# Side-chain variants of a nanobody against a rhodanese-like domain protein

An arginine projecting from an alanine-rich helix marked the site on the target, a bacterial rhodanese-like domain protein. Each swap's effect was inferred from a predicted interface, so structures and outcomes alike were computed, not measured.

Target sequence: MKTIDLAALRAALASSGAAMLLEALPERYFREGHLPGAVHFPHDNVAARAAAVLPDRRARIVVYCASDTCKNSHQAAEELVRLGYEDVAVFVGGKKEWLAAGLPLETEVR

Starting nanobody: EVQLVESGGGLVQPGGSLRLSCAASGFTISSYLMSWVRQAPGKGLEWIGEIWSSGKTLYNPSLKSLVTISRDNSKNTLYLQMNSLRAEDTATYYCTALIASPRSFTDGMEYWGQGTTVTVSS

Here is the predicted structure of the unmutated complex.
Amino acid sequence: MKTIDLAALRAALASSGAAMLLEALPERYFREGHLPGAVHFPHDNVAARAAAVLPDRRARIVVYCASDTCKNSHQAAEELVRLGYEDVAVFVGGKKEWLAAGLPLETEVR
Amino acid sequence: EVQLVESGGGLVQPGGSLRLSCAASGFTISSYLMSWVRQAPGKGLEWIGEIWSSGKTLYNPSLKSLVTISRDNSKNTLYLQMNSLRAEDTATYYCTALIASPRSFTDGMEYWGQGTTVTVSS
Repeated sequence: MKTIDLAALRAALASSGAAMLLEALPERYFREGHLPGAVHFPHDNVAARAAAVLPDRRARIVVYCASDTCKNSHQAAEELVRLGYEDVAVFVGGKKEWLAAGLPLETEVR
Repeated sequence: EVQLVESGGGLVQPGGSLRLSCAASGFTISSYLMSWVRQAPGKGLEWIGEIWSSGKTLYNPSLKSLVTISRDNSKNTLYLQMNSLRAEDTATYYCTALIASPRSFTDGMEYWGQGTTVTVSS
């Protein structure tokens, strides 16, 4: 599974043509705070969720969850790859690493 | 050649306000991630905030009520507005740019200005 570090993630989010950013956690965690621009994308029923929000199989996709011990993001990312998505990476450090770097979360629902 | 030049620093009284400028050349600031970072004497770097190509701003939560980042794309200039300044805000303030291809996660270059010094003293 391809991974992305924090610096590369920030560049990918901040530039034109930004990557799709997916949080693979239950809705309550998303509402408590998520990375800027993230879309709620829990790891259950990935095929139906992907059909709803990821129409382009070639889109650049980054998936994250709570921390480096959280497996939800890998599970969702592996399913996306199996479904034919071509450019999927995991931000392994997740919400914990983002916060440890002093970066803010959003609470808006998308 | 990419250059970032900060200005607007100086001596300010506690409770005062100051606006710092960062004049950029060699690239278009509206296309890339632009940030402000500071370093108090004898301390590590502290991220203040950033502005994305979209115009979205993010701030260090501990500073959010005190600072505003803006830009003037016609002047290719980034700004940092600081209010209610305290002695602890004494630092050298740096403008940074991350100039990377949207398609390349590994080819970015991070550029820094020389910094401008703000001293908050009564």

Numbering ran sequentially along each chain. The target's arginine, R10, formed a salt bridge with binder E50 in CDR2, and all three CDRs and the framework contributed to the interface. Each candidate was compared with the template, the best design so far, and its swaps were carried forward only if it ranked higher.

## 1. F105P

The predicted verdict on F105P was a loss. In CDR3, F105 had rested against target I4, A12 and R60. Proline probably could not cover that surface, although the candidate could not be placed reliably on the target.

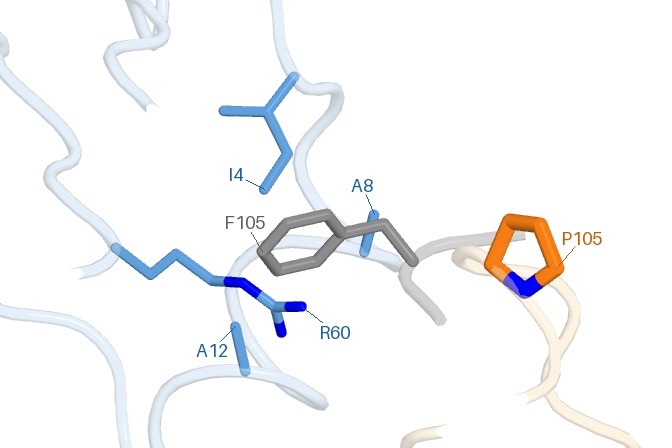
F105P laid onto the template's pose, with the old side chain gray, the new one orange and target I4, A8, A12 and R60 blue. Each close-up shows one of several predicted models, with close polar atoms joined by dashes; the description keeps to bonds found in a majority of the models.

## 2. S53V/L58Y

The binder was altered by S53V/L58Y, and its predicted grip loosened. In CDR2, S53 had hydrogen-bonded to the backbone of target A14 and S16, while L58 lay against target P36 and P104. Valine removed a hydroxyl and tyrosine added bulk, but their effects could not be separated.

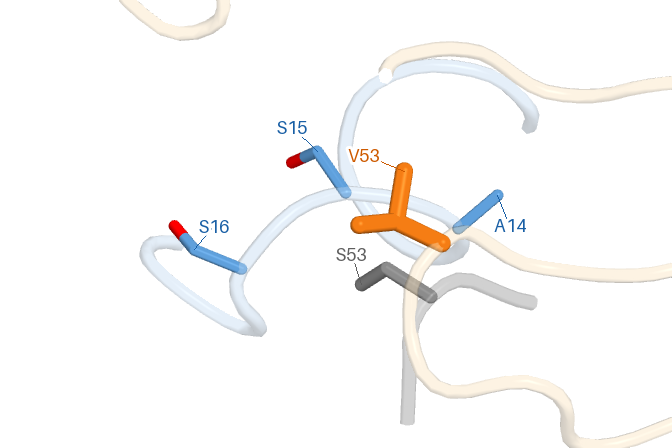
S53V beside target A14, S15 and S16.

## 3. K56I

Relative to the template, K56I weakened the predicted association. This CDR2 lysine had formed a salt bridge with target E106, and isoleucine's lack of charge was the likely cost.

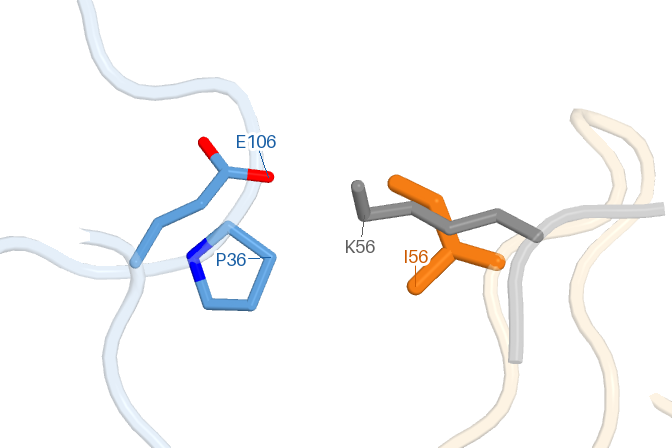
K56I with target P36 and E106.

## 4. W52R/P102G

W52R/P102G returned a large predicted loss. W52 in CDR2 had nestled against target L13, A14 and P36, a nonpolar patch presumably ill suited to arginine. P102 in CDR3 had touched target S15 and bonded through its backbone to target R60, and glycine may have slackened that loop.

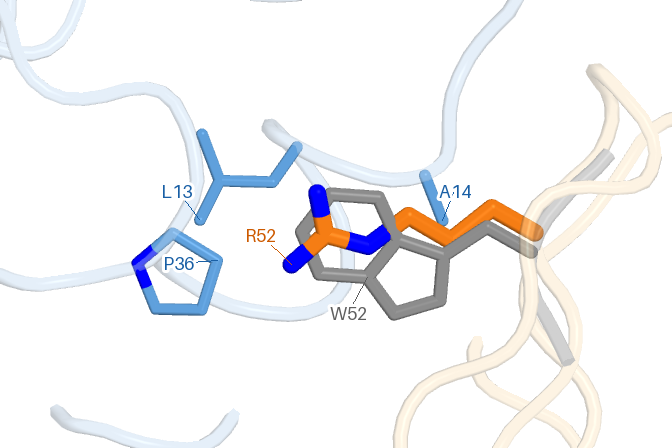
W52R among target L13, A14 and P36.

## 5. S35N

With S35N, the binder's modelled grip stayed about as it was. Serine in CDR1 had only grazed target R10, whereas the longer asparagine hydrogen-bonded to it. The bond brought no evident benefit, and the swap was not kept.

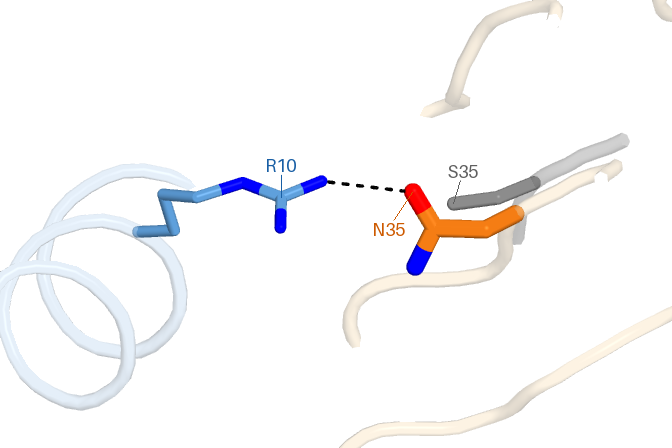
S35N next to target R10.

## 6. W52M/Y59I

Against the template, W52M/Y59I greatly weakened the computed association. Methionine replaced the broad ring lying on target L13, A14 and P36 with a flexible chain. Y59, also in CDR2, had merely brushed target P104, though its share of the loss was unknown.

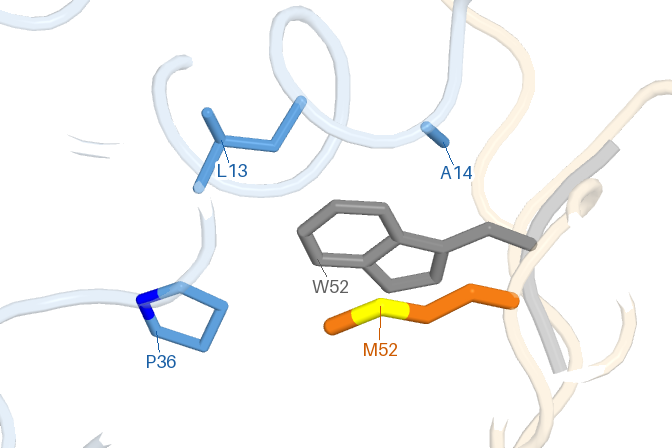
W52M with target L13, A14 and P36.

## 7. K56L

For K56L, the computed verdict was a loss. Leucine, like isoleucine, could not pair with target E106, supporting the inference that the charge mattered.

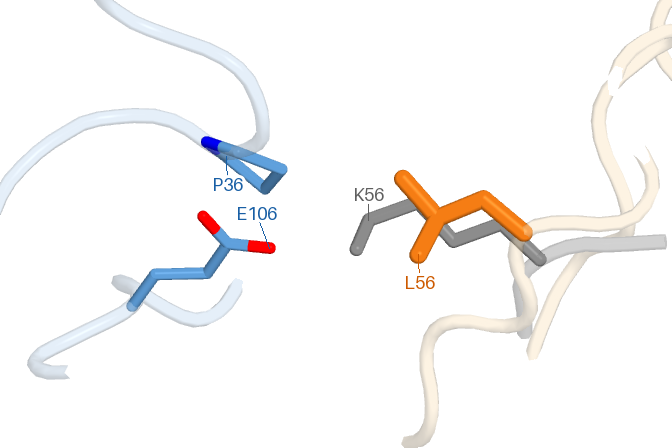
K56L near target P36 and E106.

## 8. K56Y/P102D

Altering the binder by K56Y/P102D loosened its expected grip. Tyrosine removed the charge facing target E106, while aspartate replaced the rigid proline beside target S15 and R60. No dependable pose emerged to show whether the acid reached that arginine.

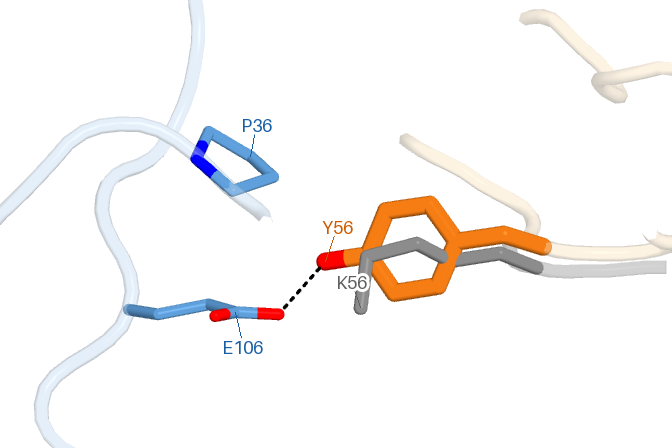
K56Y beside target P36 and E106.

## 9. S31R/F105L

Compared with the template, S31R/F105L weakened the modelled association. S31 in CDR1 had scarcely met target S15. The bulky arginine may have fitted poorly there, or leucine may have covered target I4, A12 and R60 less well than phenylalanine.

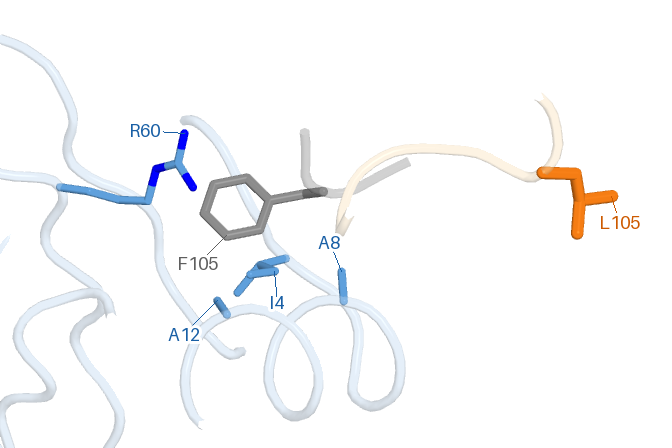
F105L laid onto the template's pose, with target I4, A8, A12 and R60.

## 10. W52F/P102K

The prediction for W52F/P102K was a heavy loss. Phenylalanine offered target L13, A14 and P36 a smaller ring, and lysine introduced a positive charge where proline had adjoined target R60. Either could have contributed.

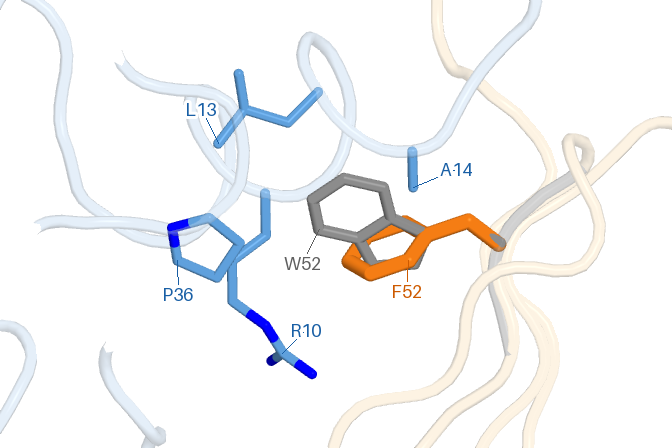
W52F laid onto the template's pose, with target R10, L13, A14 and P36.

## 11. W52V

The binder was altered by W52V, and its predicted grip loosened sharply. This candidate isolated the position, showing that replacing the tryptophan sufficed for a large loss. Valine was nonpolar but probably too small to span target L13, A14 and P36.

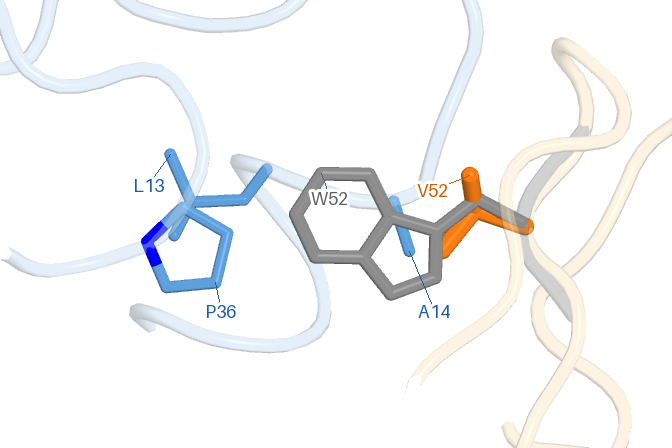
W52V laid onto the template's pose, with target L13, A14 and P36.

## 12. K56L/R103Y

Relative to the template, K56L/R103Y weakened the expected association. Leucine again ruled out the salt bridge to target E106, while R103 in CDR3 had only skimmed target R60. K56L had already ranked lower alone, and tyrosine did not rescue it.

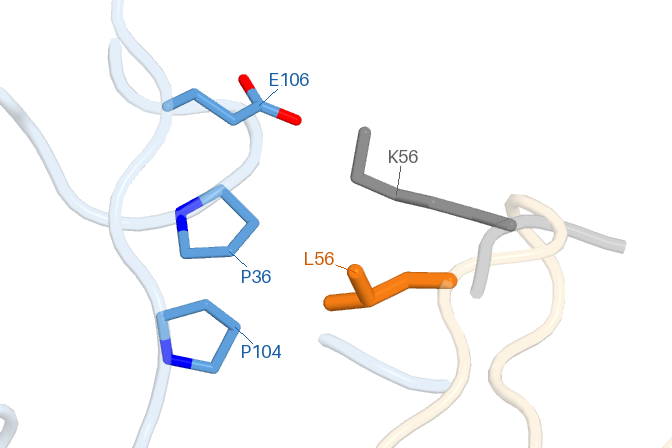
K56L with target P36, P104 and E106.

## 13. S53V/F105W

The predicted verdict on S53V/F105W was a large gain, and this candidate became the template. Binder W105 kept contact with target I4 and R60, left A12, and reached V62, D87 and A89. It also hydrogen-bonded to target D87, which a phenylalanine ring could not do. Binder V53 gave up serine's side-chain bonds but retained the backbone bond to target A14 and lay against A14 and S15. Neither swap was tested alone, so the credit belonged to the pair.

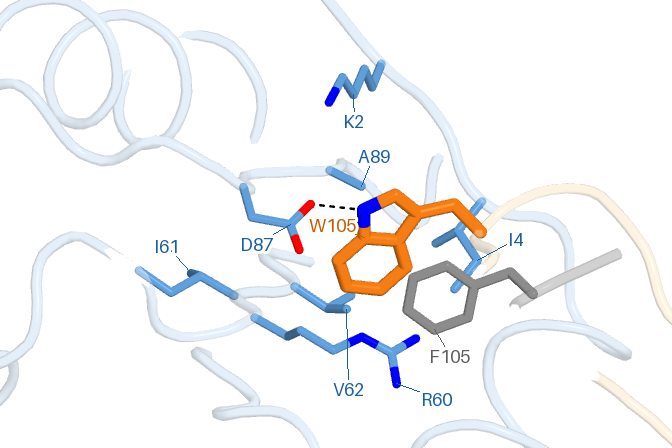
F105W among target I4, R60, V62, D87 and A89.

## 14. W105Q

With W105Q, the binder's computed grip loosened greatly. The pose shifted, and glutamine made only glancing contact with target T3, I4, D5, A8 and D87. A hydrogen-bond donor without the broad ring was apparently insufficient.

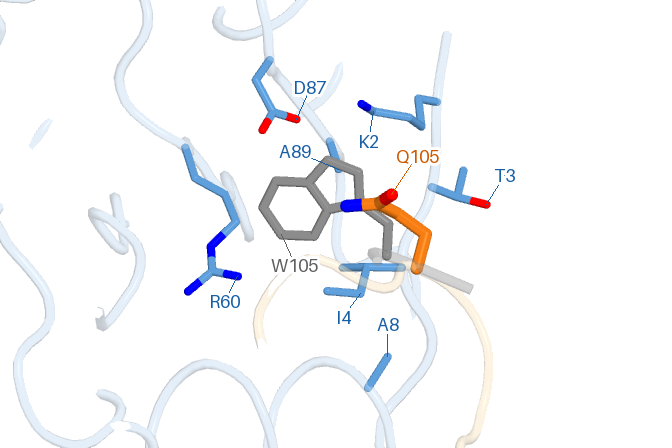
W105Q near target T3, I4, A8, R60 and D87.

## 15. V53P

Against the template, V53P weakened the predicted association. Proline still touched target A14 but lost the backbone bond to it, plausibly because it lacks an amide hydrogen, and no longer met target S15. Elsewhere, binder L98 gained contact with target R10, but binder S35 lost a hydrogen bond to that arginine and binder L58 left target P36.

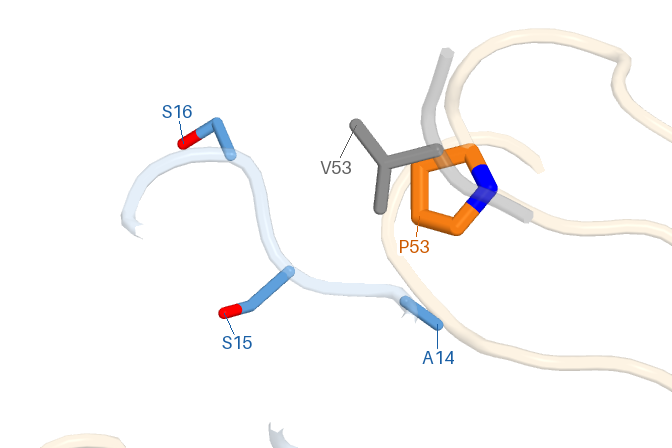
V53P beside target A14, S15 and S16.

## 16. G108A

G108A returned a predicted gain and joined the template. The CDR3 glycine had made no lasting contact, whereas alanine sat against target A7, and binder L98 gained contact with target R10. The methyl group may have filled a small gap beside the helix or steadied the loop.

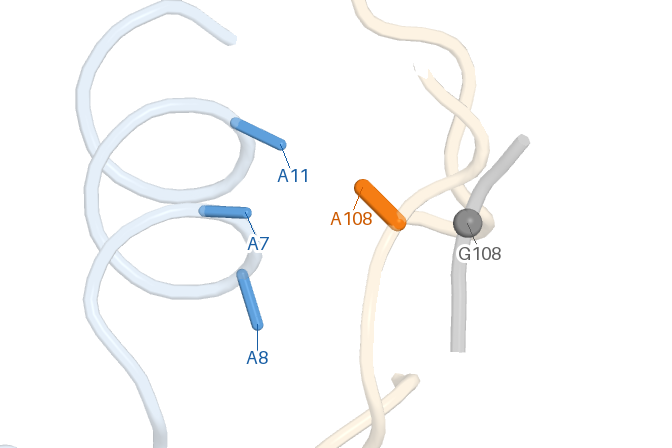
G108A with target A7, A8 and A11.

## 17. R103E

The binder was altered by R103E, which tightened its predicted grip and was kept. Arginine had grazed target R60 and glutamate made no stable contact, so contacts did not explain the gain. Relief of repulsion between the arginines was possible, and K56L could have masked a similar effect of R103Y.

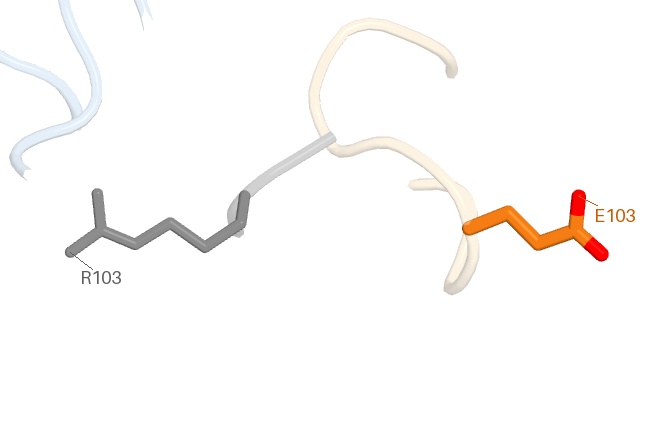
R103E with the previous binder laid onto the new pose and no target residue close enough to draw.

## The preferred design and its interface

The best design carried S53V/R103E/F105W/G108A and ranked far above the start, with a confidently predicted interface.

Final sequence: EVQLVESGGGLVQPGGSLRLSCAASGFTISSYLMSWVRQAPGKGLEWIGEIWVSGKTLYNPSLKSLVTISRDNSKNTLYLQMNSLRAEDTATYYCTALIASPESWTDAMEYWGQGTTVTVSS

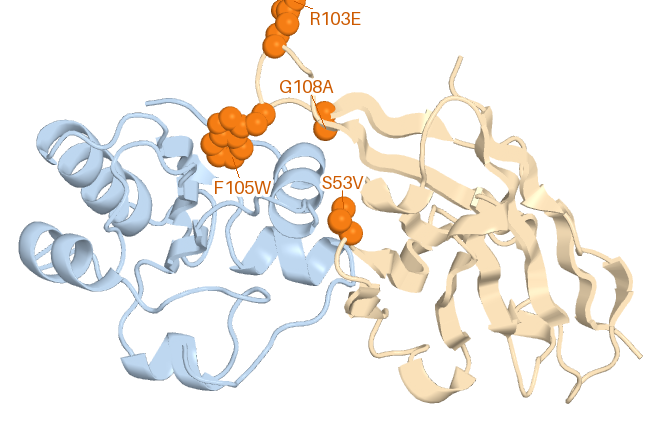
The final complex, with the target pale blue, the binder pale orange and side chains that differ from the start as orange spheres.

The predictions favored two binder tryptophans: W52 on target L13, A14 and P36, and W105 among target I4, A12, A19, R60 and V62, with a hydrogen bond to D87. Complementary charges accompanied them, binder K56 pairing with target E106 and binder E50 with target R10. E50 was never varied, nor were the binder's L33 and L98 against the helix or its framework W47 against target G102, L103 and P104.

Around this core, the predictions favored a binder residue at 53 able to keep the backbone bond to target A14, such as valine alongside W105. They also preferred glutamate to arginine at 103, and alanine to glycine at 108, which finally rested on target A8. They argued against smaller or charged replacements for W52, nonaromatic residues at 105, uncharged residues at 56 and proline at 53.